The binder covers a surface of the Actinomycetes competence/damage-inducible protein CinA made of an exposed strand, a neighbouring helix and the N-terminal loop. Every structure and outcome here is computed, and none comes from an experiment.

Target sequence: MGRMRTEGVAALVGELAARGLSIATAESLTGGALVARLVDIPGASRVVRGGVCTYATDTKASVLSVSRERLELVGPVDEEVAKQMASGARALFGADIALSTTGVAGPGSADGHEAGTVHVACAAPGGALHRLVRIPGDRCAVRAGAVDAALALLREALDGGLL

Starting minibinder, 79 residues: DYDETLARLKSGMDSGADYVILPLEGDSEDELYEQFDALAAALKEHYGSDNVNVWLDESDLVGKRALVLVMAVDDDDDQ

Backbone model:
Amino acid sequence: MGRMRTEGVAALVGELAARGLSIATAESLTGGALVARLVDIPGASRVVRGGVCTYATDTKASVLSVSRERLELVGPVDEEVAKQMASGARALFGADIALSTTGVAGPGSADGHEAGTVHVACAAPGGALHRLVRIPGDRCAVRAGAVDAALALLREALDGGLL
Amino acid sequence: DYDETLARLKSGMDSGADYVILPLEGDSEDELYEQFDALAAALKEHYGSDNVNVWLDESDLVGKRALVLVMAVDDDDDQ
């Protein structure tokens, strides 16, 4: 299964370091693979504050302060939930920026959504970004693609002046 | 149009970009999904399935706007 090239991830980490920015993660379907990918890069300790995997729906509220009312209304696979997860991780870790992932890895549908349905969000001082993506393939491919979609969103945040 | 979109995606990837994002237009959600499936298949055939990831950004699918993202990726052999 392919994943973003290590030199691409190193460029993201290097740019965060060059700007004096720290990062945290809030993961669900990716199970910690997003923060692990960042940590793969030598020197990541200068920018990565940490991450949490709020895998069970209720822990999104208890750990990251995602609205319980919203979770009850729409479940965990939702744009606002993804945005609140990222905002919660920023607060929890005292980071400048945070990335979040929540969605359905499969097999089969869950929470009213088809496998491969993934929300990624980025919370930053200048605002937030979000993408709803459909990632083809099996559970492994969807989880790997979700990590890469979040990293692509980080690149957009860095290039688009939200930081 | 499909042919133009495919050519632009290839042009961006061939220039050495880590990834390319382009809009995908259609008259319906079904048409957008059919075009995406065709683009993804063509790109994976051209570059090799282990060398690209392709996904659809559905953030504004109700507006009949979608984005196709193509990313250059490394082989799993890096383990």
């Amino acid at each position: 299964m392919g994943r973003m090239r290590t030199e691409g991830v190193a460029a993201l980490v290097g740019e965060l370091a060059a700007r004096g920015l720290s990062i945290a993660t809030a993961e669900s379907l990716t199970g910690g693979a997003l923060v692990a990918r960042l940590v793969d890069i030598p020197g990541a300790s200068r920018v990565v504050r940490g991450g949490v995997c709020t895998y069970a729906t209720d822990t999104k509220a208890s750990v990251l302060s995602v609205s319980r009312e919203r979770l009850e209304l729409v479940g965990p696979v939702d744009e606002e939930v993804a945005k609140q997860m990222a905002s919660g991780a920023r607060a929890l870790f005292g980071a400048d920026i945070a990335l979040s992932t929540t969605g359905v890895a499969g097999p089969g549908s869950a929470d009213g959504h088809e496998a491969g349905t993934v929300h990624v969000a980025c919370a930053a001082p200048g605002g937030a970004l979000h993408r709803l993506v459909r990632i083809p393939g099996d559970r492994c491919a969807v989880r790997a693609g979700a990590v890469d979609a979040a990293l692509a969103l980080l690149r957009e945040a860095l290039d688009g002046g939200l930081l | 149009d499909y042919d133009e979109t495919l050519a632009r995606l290839k042009s961006g990837m061939d220039s050495g970009a880590d990834y390319v994002i382009l809009p995908l237009e259609g008259d319906s959600e079904d048409e957008l999904y059919e075009q995406f499936d065709a683009l993804a298949a063509a790109l994976k055939e051209h570059y090799g399935s282990d060398n690209v990831n392709v996904w659809l950004d559905e953030s504004d699918l109700v507006g009949k706007r979608a984005l196709v993202l193509v990313m250059a990726v490394d082989d799993d052999d890096d383990q």

The binder's second strand and the loop after it pair with the target strand, using backbone hydrogen bonds from L56, E58 and S59. Binder W55 rests between that strand and the helix, against target V133, I135, D148 and A149, while binder M71, V73 and D74 line the N-terminal loop. Each mutant adds one or more swaps to the best design so far.

## Mutant 1: S49A

S49A leaves predicted binding about the same and is not kept. This loop serine has no stable target contact to lose, although the mutant's placement on the target is uncertain.

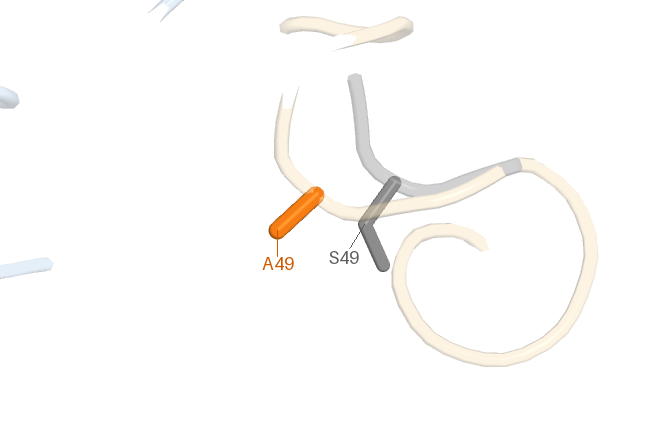
S49A, with the old side chain gray and the new one orange; target residues, blue in other close-ups, are too distant to appear. In every panel, a dashed line is a polar contact in that particular model; the discussion ignores those that don't recur across predictions.

## Mutant 2: V73G

The V73G mutant is predicted to bind more weakly. Valine lies against target G2 and R3, and with glycine no reliable pose emerges. Removing the side chain probably costs packing and loosens the binder's loop.

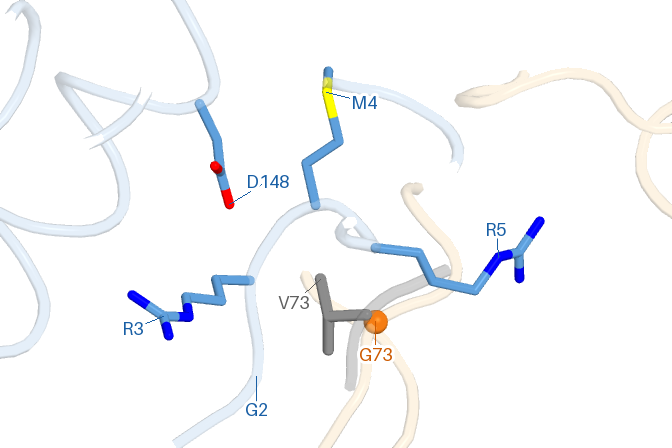
V73G beside target G2, R3, M4 and R5.

## Mutant 3: Y19F+S49A+D74G

Y19F+S49A+D74G weakens predicted binding. Beforehand, binder Y19 touches target A152 and R155, while binder D74 shares a backbone hydrogen bond with target R3. The mutant cannot be placed with confidence, and no single swap can be blamed.

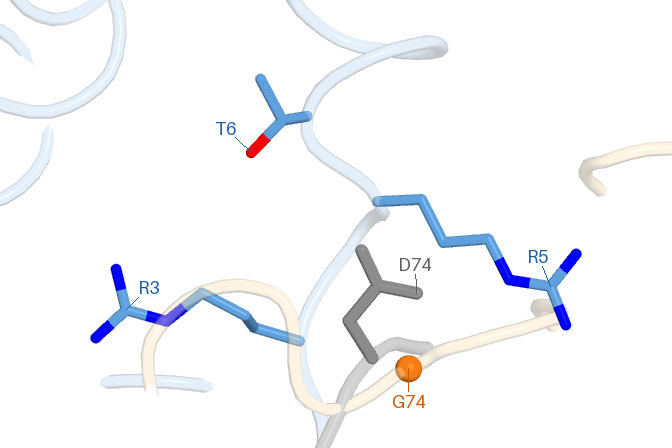
D74G near target R3, R5 and T6.

## Mutant 4: L56F+V73I

With L56F+V73I, the binder is predicted to bind more weakly. Both side chains grow, one where the backbone pairs with target R134, the other beside target G2 and R3. The resulting pose is too uncertain to reveal the cause.

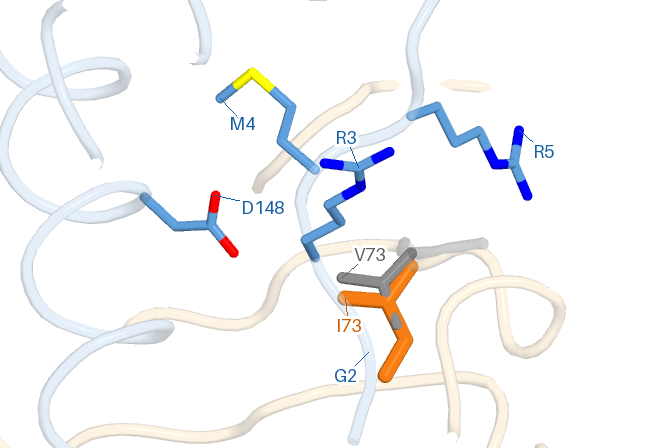
V73I beside target G2, R3, M4 and R5.

## Mutant 5: I21P+L69K

I21P+L69K is predicted to bind more tightly and becomes the best design so far. On the binder's third strand, L69 has no lasting target contact, whereas K69 forms a salt bridge with target E156, despite lying near the positive target R131. On the first strand, I21 only grazes the target, and P21 makes no steady contact.

Elsewhere, binder W55 and S59 gain packing on target A152 and R131, respectively, while binder Y19 and E58 lose packing on target R155 and R134. The new charge pair is a plausible source of the gain, but proline may contribute too.

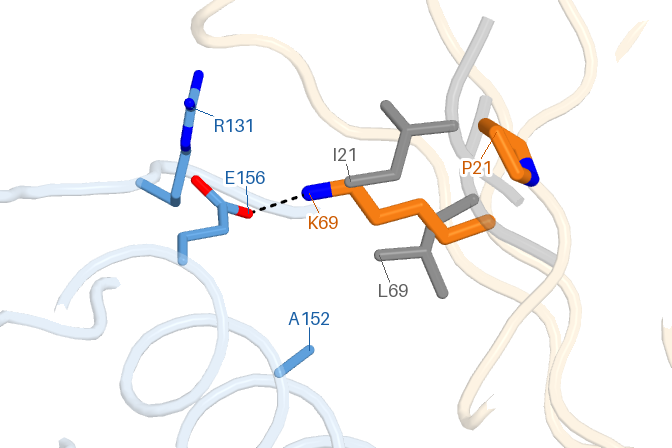
L69K and I21P with target R131, A152 and E156.

## Mutant 6: M13D+D57E

Predicted binding is essentially unchanged by M13D+D57E, so neither swap stays. Binder helix position 13 loses a faint touch on target R5. The longer E57 keeps the salt bridge to target R131 and adds packing, but binder S59 loses its contacts with target R131 and L132. Gains and losses may cancel.

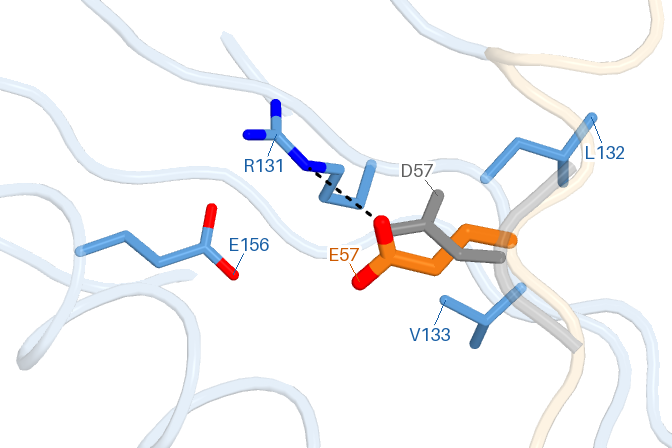
D57E with target R131, L132, V133 and E156.

## Mutant 7: L56V

L56V gives a design predicted to bind more weakly. Valine generally suits strands and keeps leucine's backbone hydrogen bond with target R134, so the contacts do not explain the loss.

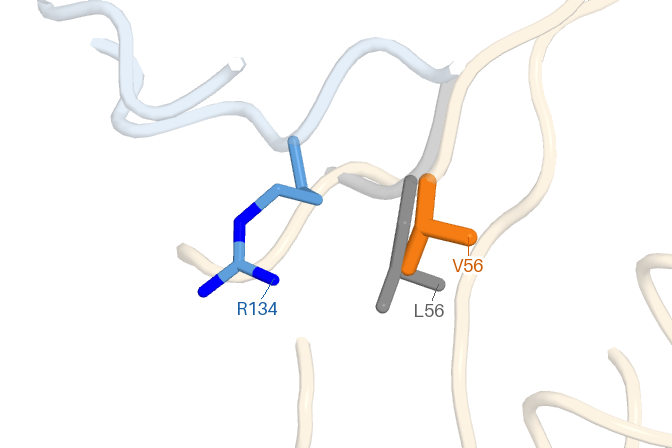
L56V next to target R134.

## Mutant 8: A72D

A72D is predicted to bind far more weakly. The alanine, on the binder's third strand, only brushes target R5, and the mutant has no dependable pose. Aspartate is charged and a poor strand former, so it may disturb the binder's own structure.

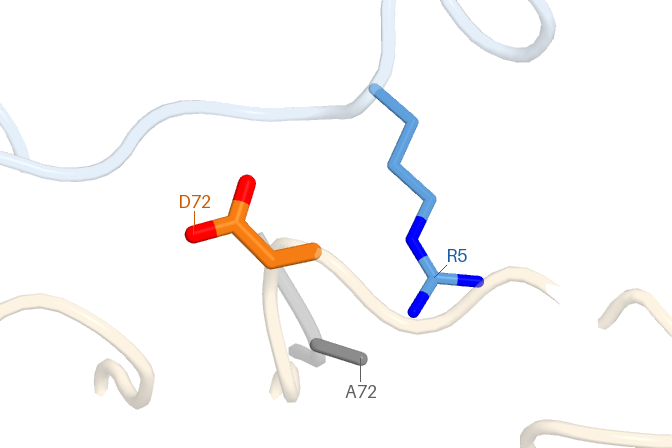
A72D near target R5, with the mutant laid onto the earlier design's pose.

## Mutant 9: N53L

The swap N53L lowers predicted affinity. From the second strand, asparagine hydrogen-bonds to target D148 and the backbone of target G2. Leucine's side chain can do neither, a likely reason for the loss, though its placement is unresolved.

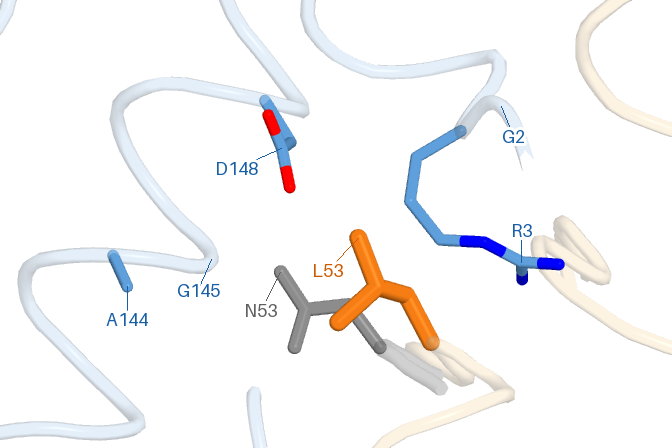
N53L among target G2, R3, G145 and D148.

## Mutant 10: Y19R+E58A+D74N

Together, Y19R+E58A+D74N yield weaker predicted binding. Binder R19 scarcely reaches target A152, where tyrosine packs, while A58 keeps the contacts with target L132. Binder N74 removes a negative charge near target E7 but loses the backbone bond to target R3. Either lost contact could matter.

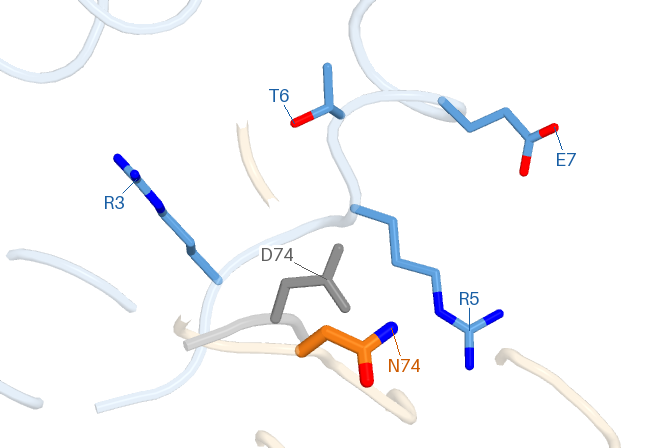
D74N with target R3, R5, T6 and E7.

## Mutant 11: D74G

On its own, D74G is predicted to bind more tightly and is carried forward. Glycine gives up packing on target R5 but removes the like charge near target E7 and, unlike asparagine in mutant 10, keeps the backbone bond to target R3. Binder Y19 also gains packing and a hydrogen bond with target E156.

Relieving repulsion while preserving the backbone bond probably helps. Mutant 3 contains the same swap, a reminder that companions and background can hide a benefit.

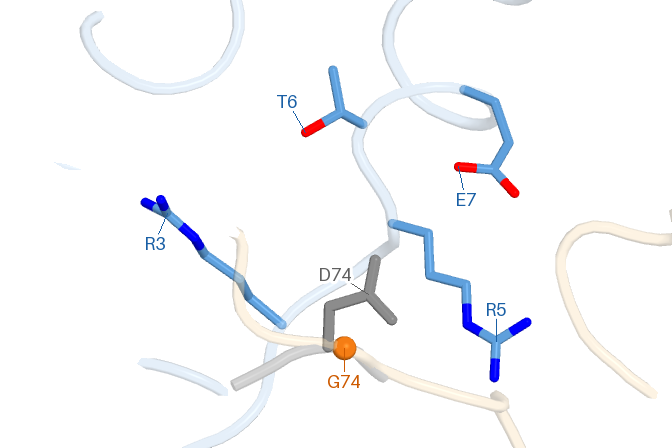
D74G with target R3, R5, T6 and E7.

## Mutant 12: Y19F+D57V

Predicted binding falls sharply with Y19F+D57V, and no trustworthy pose remains. Phenylalanine lacks the hydroxyl that bonds to target E156, and valine cannot replace aspartate's salt bridge to target R131. Losing both polar links may explain the size of the drop.

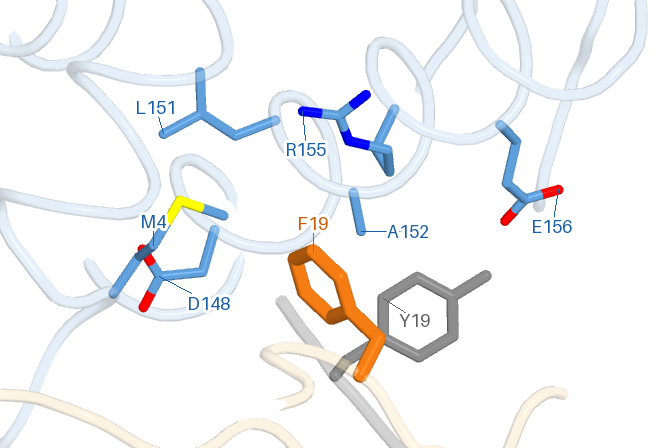
Y19F near target A152, R155 and E156.

## Mutant 13: Y19F+V73L

The Y19F+V73L mutant is predicted to bind more weakly. Both new side chains retain the old packing, but binder F19 has no hydrogen bond to target E156, and binder N53 loses its bond to target G2. The two effects cannot be separated here.

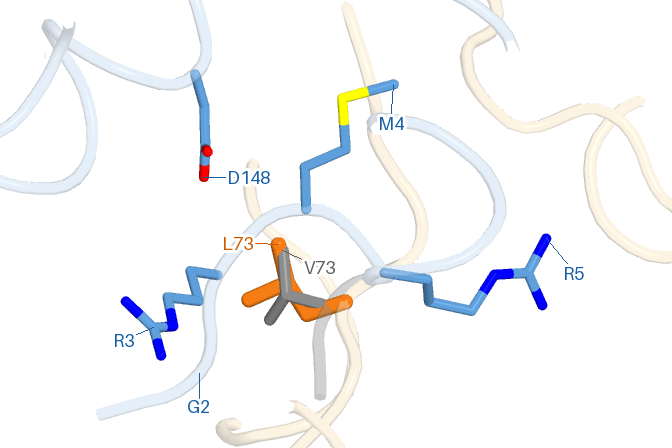
V73L beside target G2, R3, M4 and D148.

## Mutant 14: S59T+V73L+D78N

With S59T+V73L+D78N, the design is predicted to bind more tightly, and all three loop swaps are kept. Binder T59 preserves serine's hydrogen bonds to target L132, L73 still lies against target G2 and R3, and position 78 remains without a stable contact. Binder Y33 gains packing on target R134, but no swap can claim the credit alone.

Binder N53 again loses its bond to target G2, which points to Y19F as the likelier liability in mutant 13.

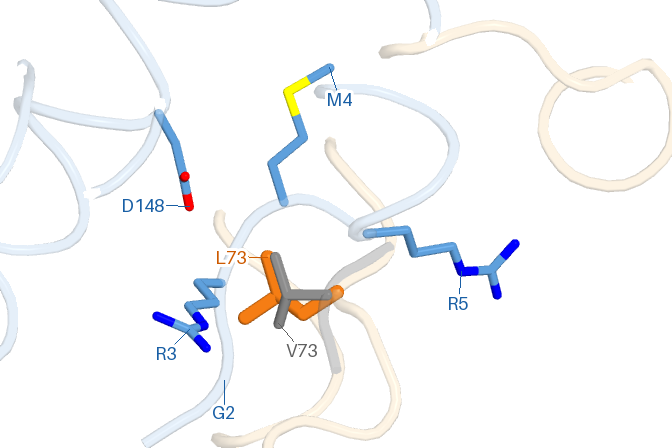
V73L with target G2, R3, M4 and R5.

## Mutant 15: L56Q+L73Q

L56Q+L73Q is predicted to bind much more weakly. Binder Q56 keeps its backbone pairing and adds a hydrogen bond to target R134, and binder D50 gains one to target M1. However, Q73 leaves target G2 and R3 and merely skims R5. The extra hydrogen bonds apparently cannot make up for the two nonpolar side chains.

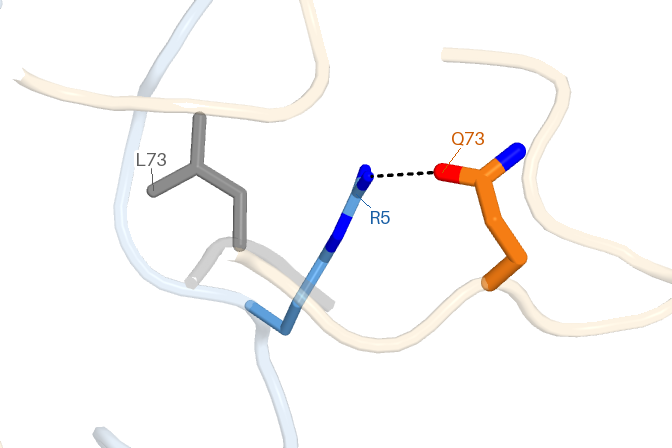
L73Q near target R5, with the old binder laid onto the new pose.

## Mutant 16: D18Y

D18Y reduces predicted affinity. In this binder loop, tyrosine adds packing on target G8, L12 and R155 and a hydrogen bond to the G8 backbone. Yet aspartate's salt bridge to target R155 disappears, as does that between binder E58 and target R134. The charge pairs seem worth more than the added packing.

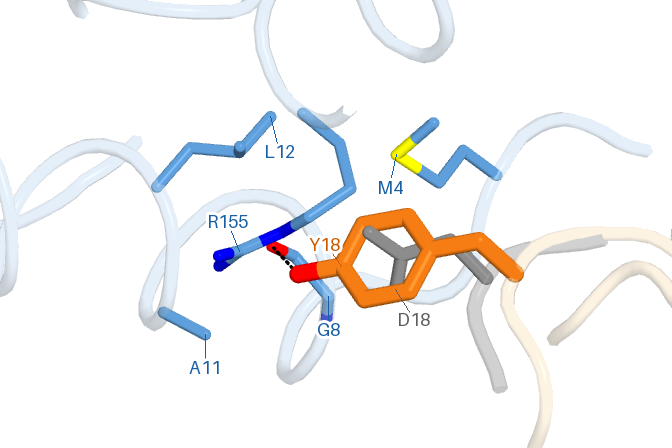
D18Y among target M4, G8, L12 and R155.

## Mutant 17: E58M

Carrying E58M, the binder is predicted to bind more weakly. Methionine keeps the contacts with target L132 but only leans on target R134, where glutamate forms a salt bridge. This suggests that the charge itself matters.

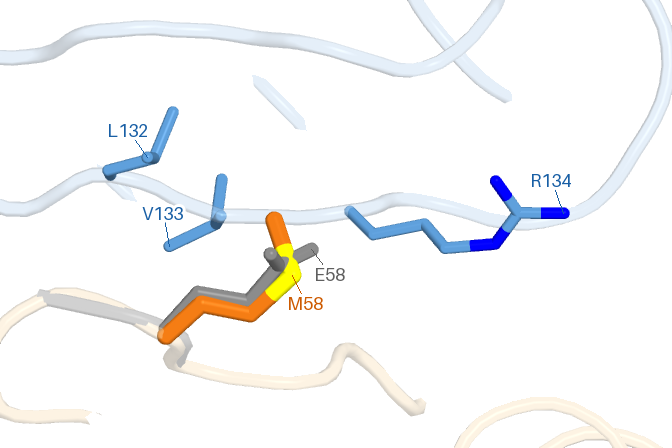
E58M beside target L132, V133 and R134.

## Mutant 18: L73Q

L73Q alone makes predicted binding weaker. Glutamine still meets target G2 and R3 and even adds a hydrogen bond to the G2 backbone, but perhaps that does not repay the cost of taking its amide out of water. The larger loss in mutant 15 suggests that L56Q does harm of its own.

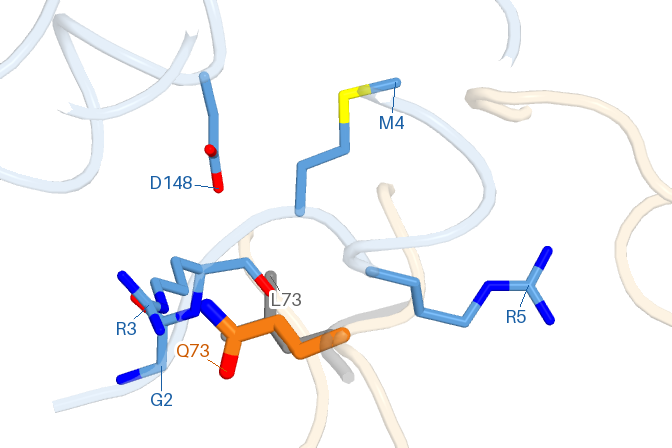
L73Q beside target G2, R3, M4 and R5.

## What this target wants

The best design overall is mutant 14, which carries I21P+S59T+L69K+V73L+D74G+D78N and is predicted to bind far more tightly than the start, with a confidently modelled interface.

Final sequence: DYDETLARLKSGMDSGADYVPLPLEGDSEDELYEQFDALAAALKEHYGSDNVNVWLDETDLVGKRALVKVMALGDDDNQ

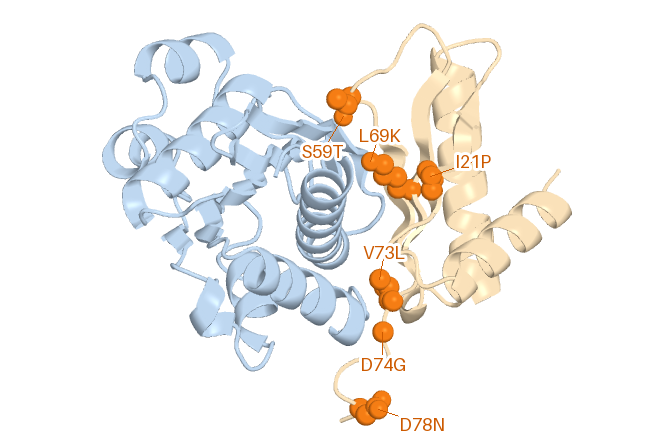
The final complex, with the target pale blue, the binder pale orange and side chains that differ from the start as orange spheres.

The predictions favor a binder whose positions 56, 58 and 59 pair through their backbones with target R134 and L132. Binder W55 and M71 supply packing alongside, though neither is varied here. Around them, complementary charges appear valuable: acidic binder residues at 18, 57 and 58 face target R155, R131 and R134, respectively, and binder K69 faces target E156. Hydrogen-bonding side chains are favored at binder Y19 and N53, opposite target E156 and D148.

Along the target's N-terminal loop, the predictions prefer a nonpolar side chain such as leucine at binder position 73, and a glycine at 74 that keeps the backbone bond without placing an acid near target E7. They disfavor aspartate at binder position 72, replacing binder L56, and trading a salt bridge for more packing.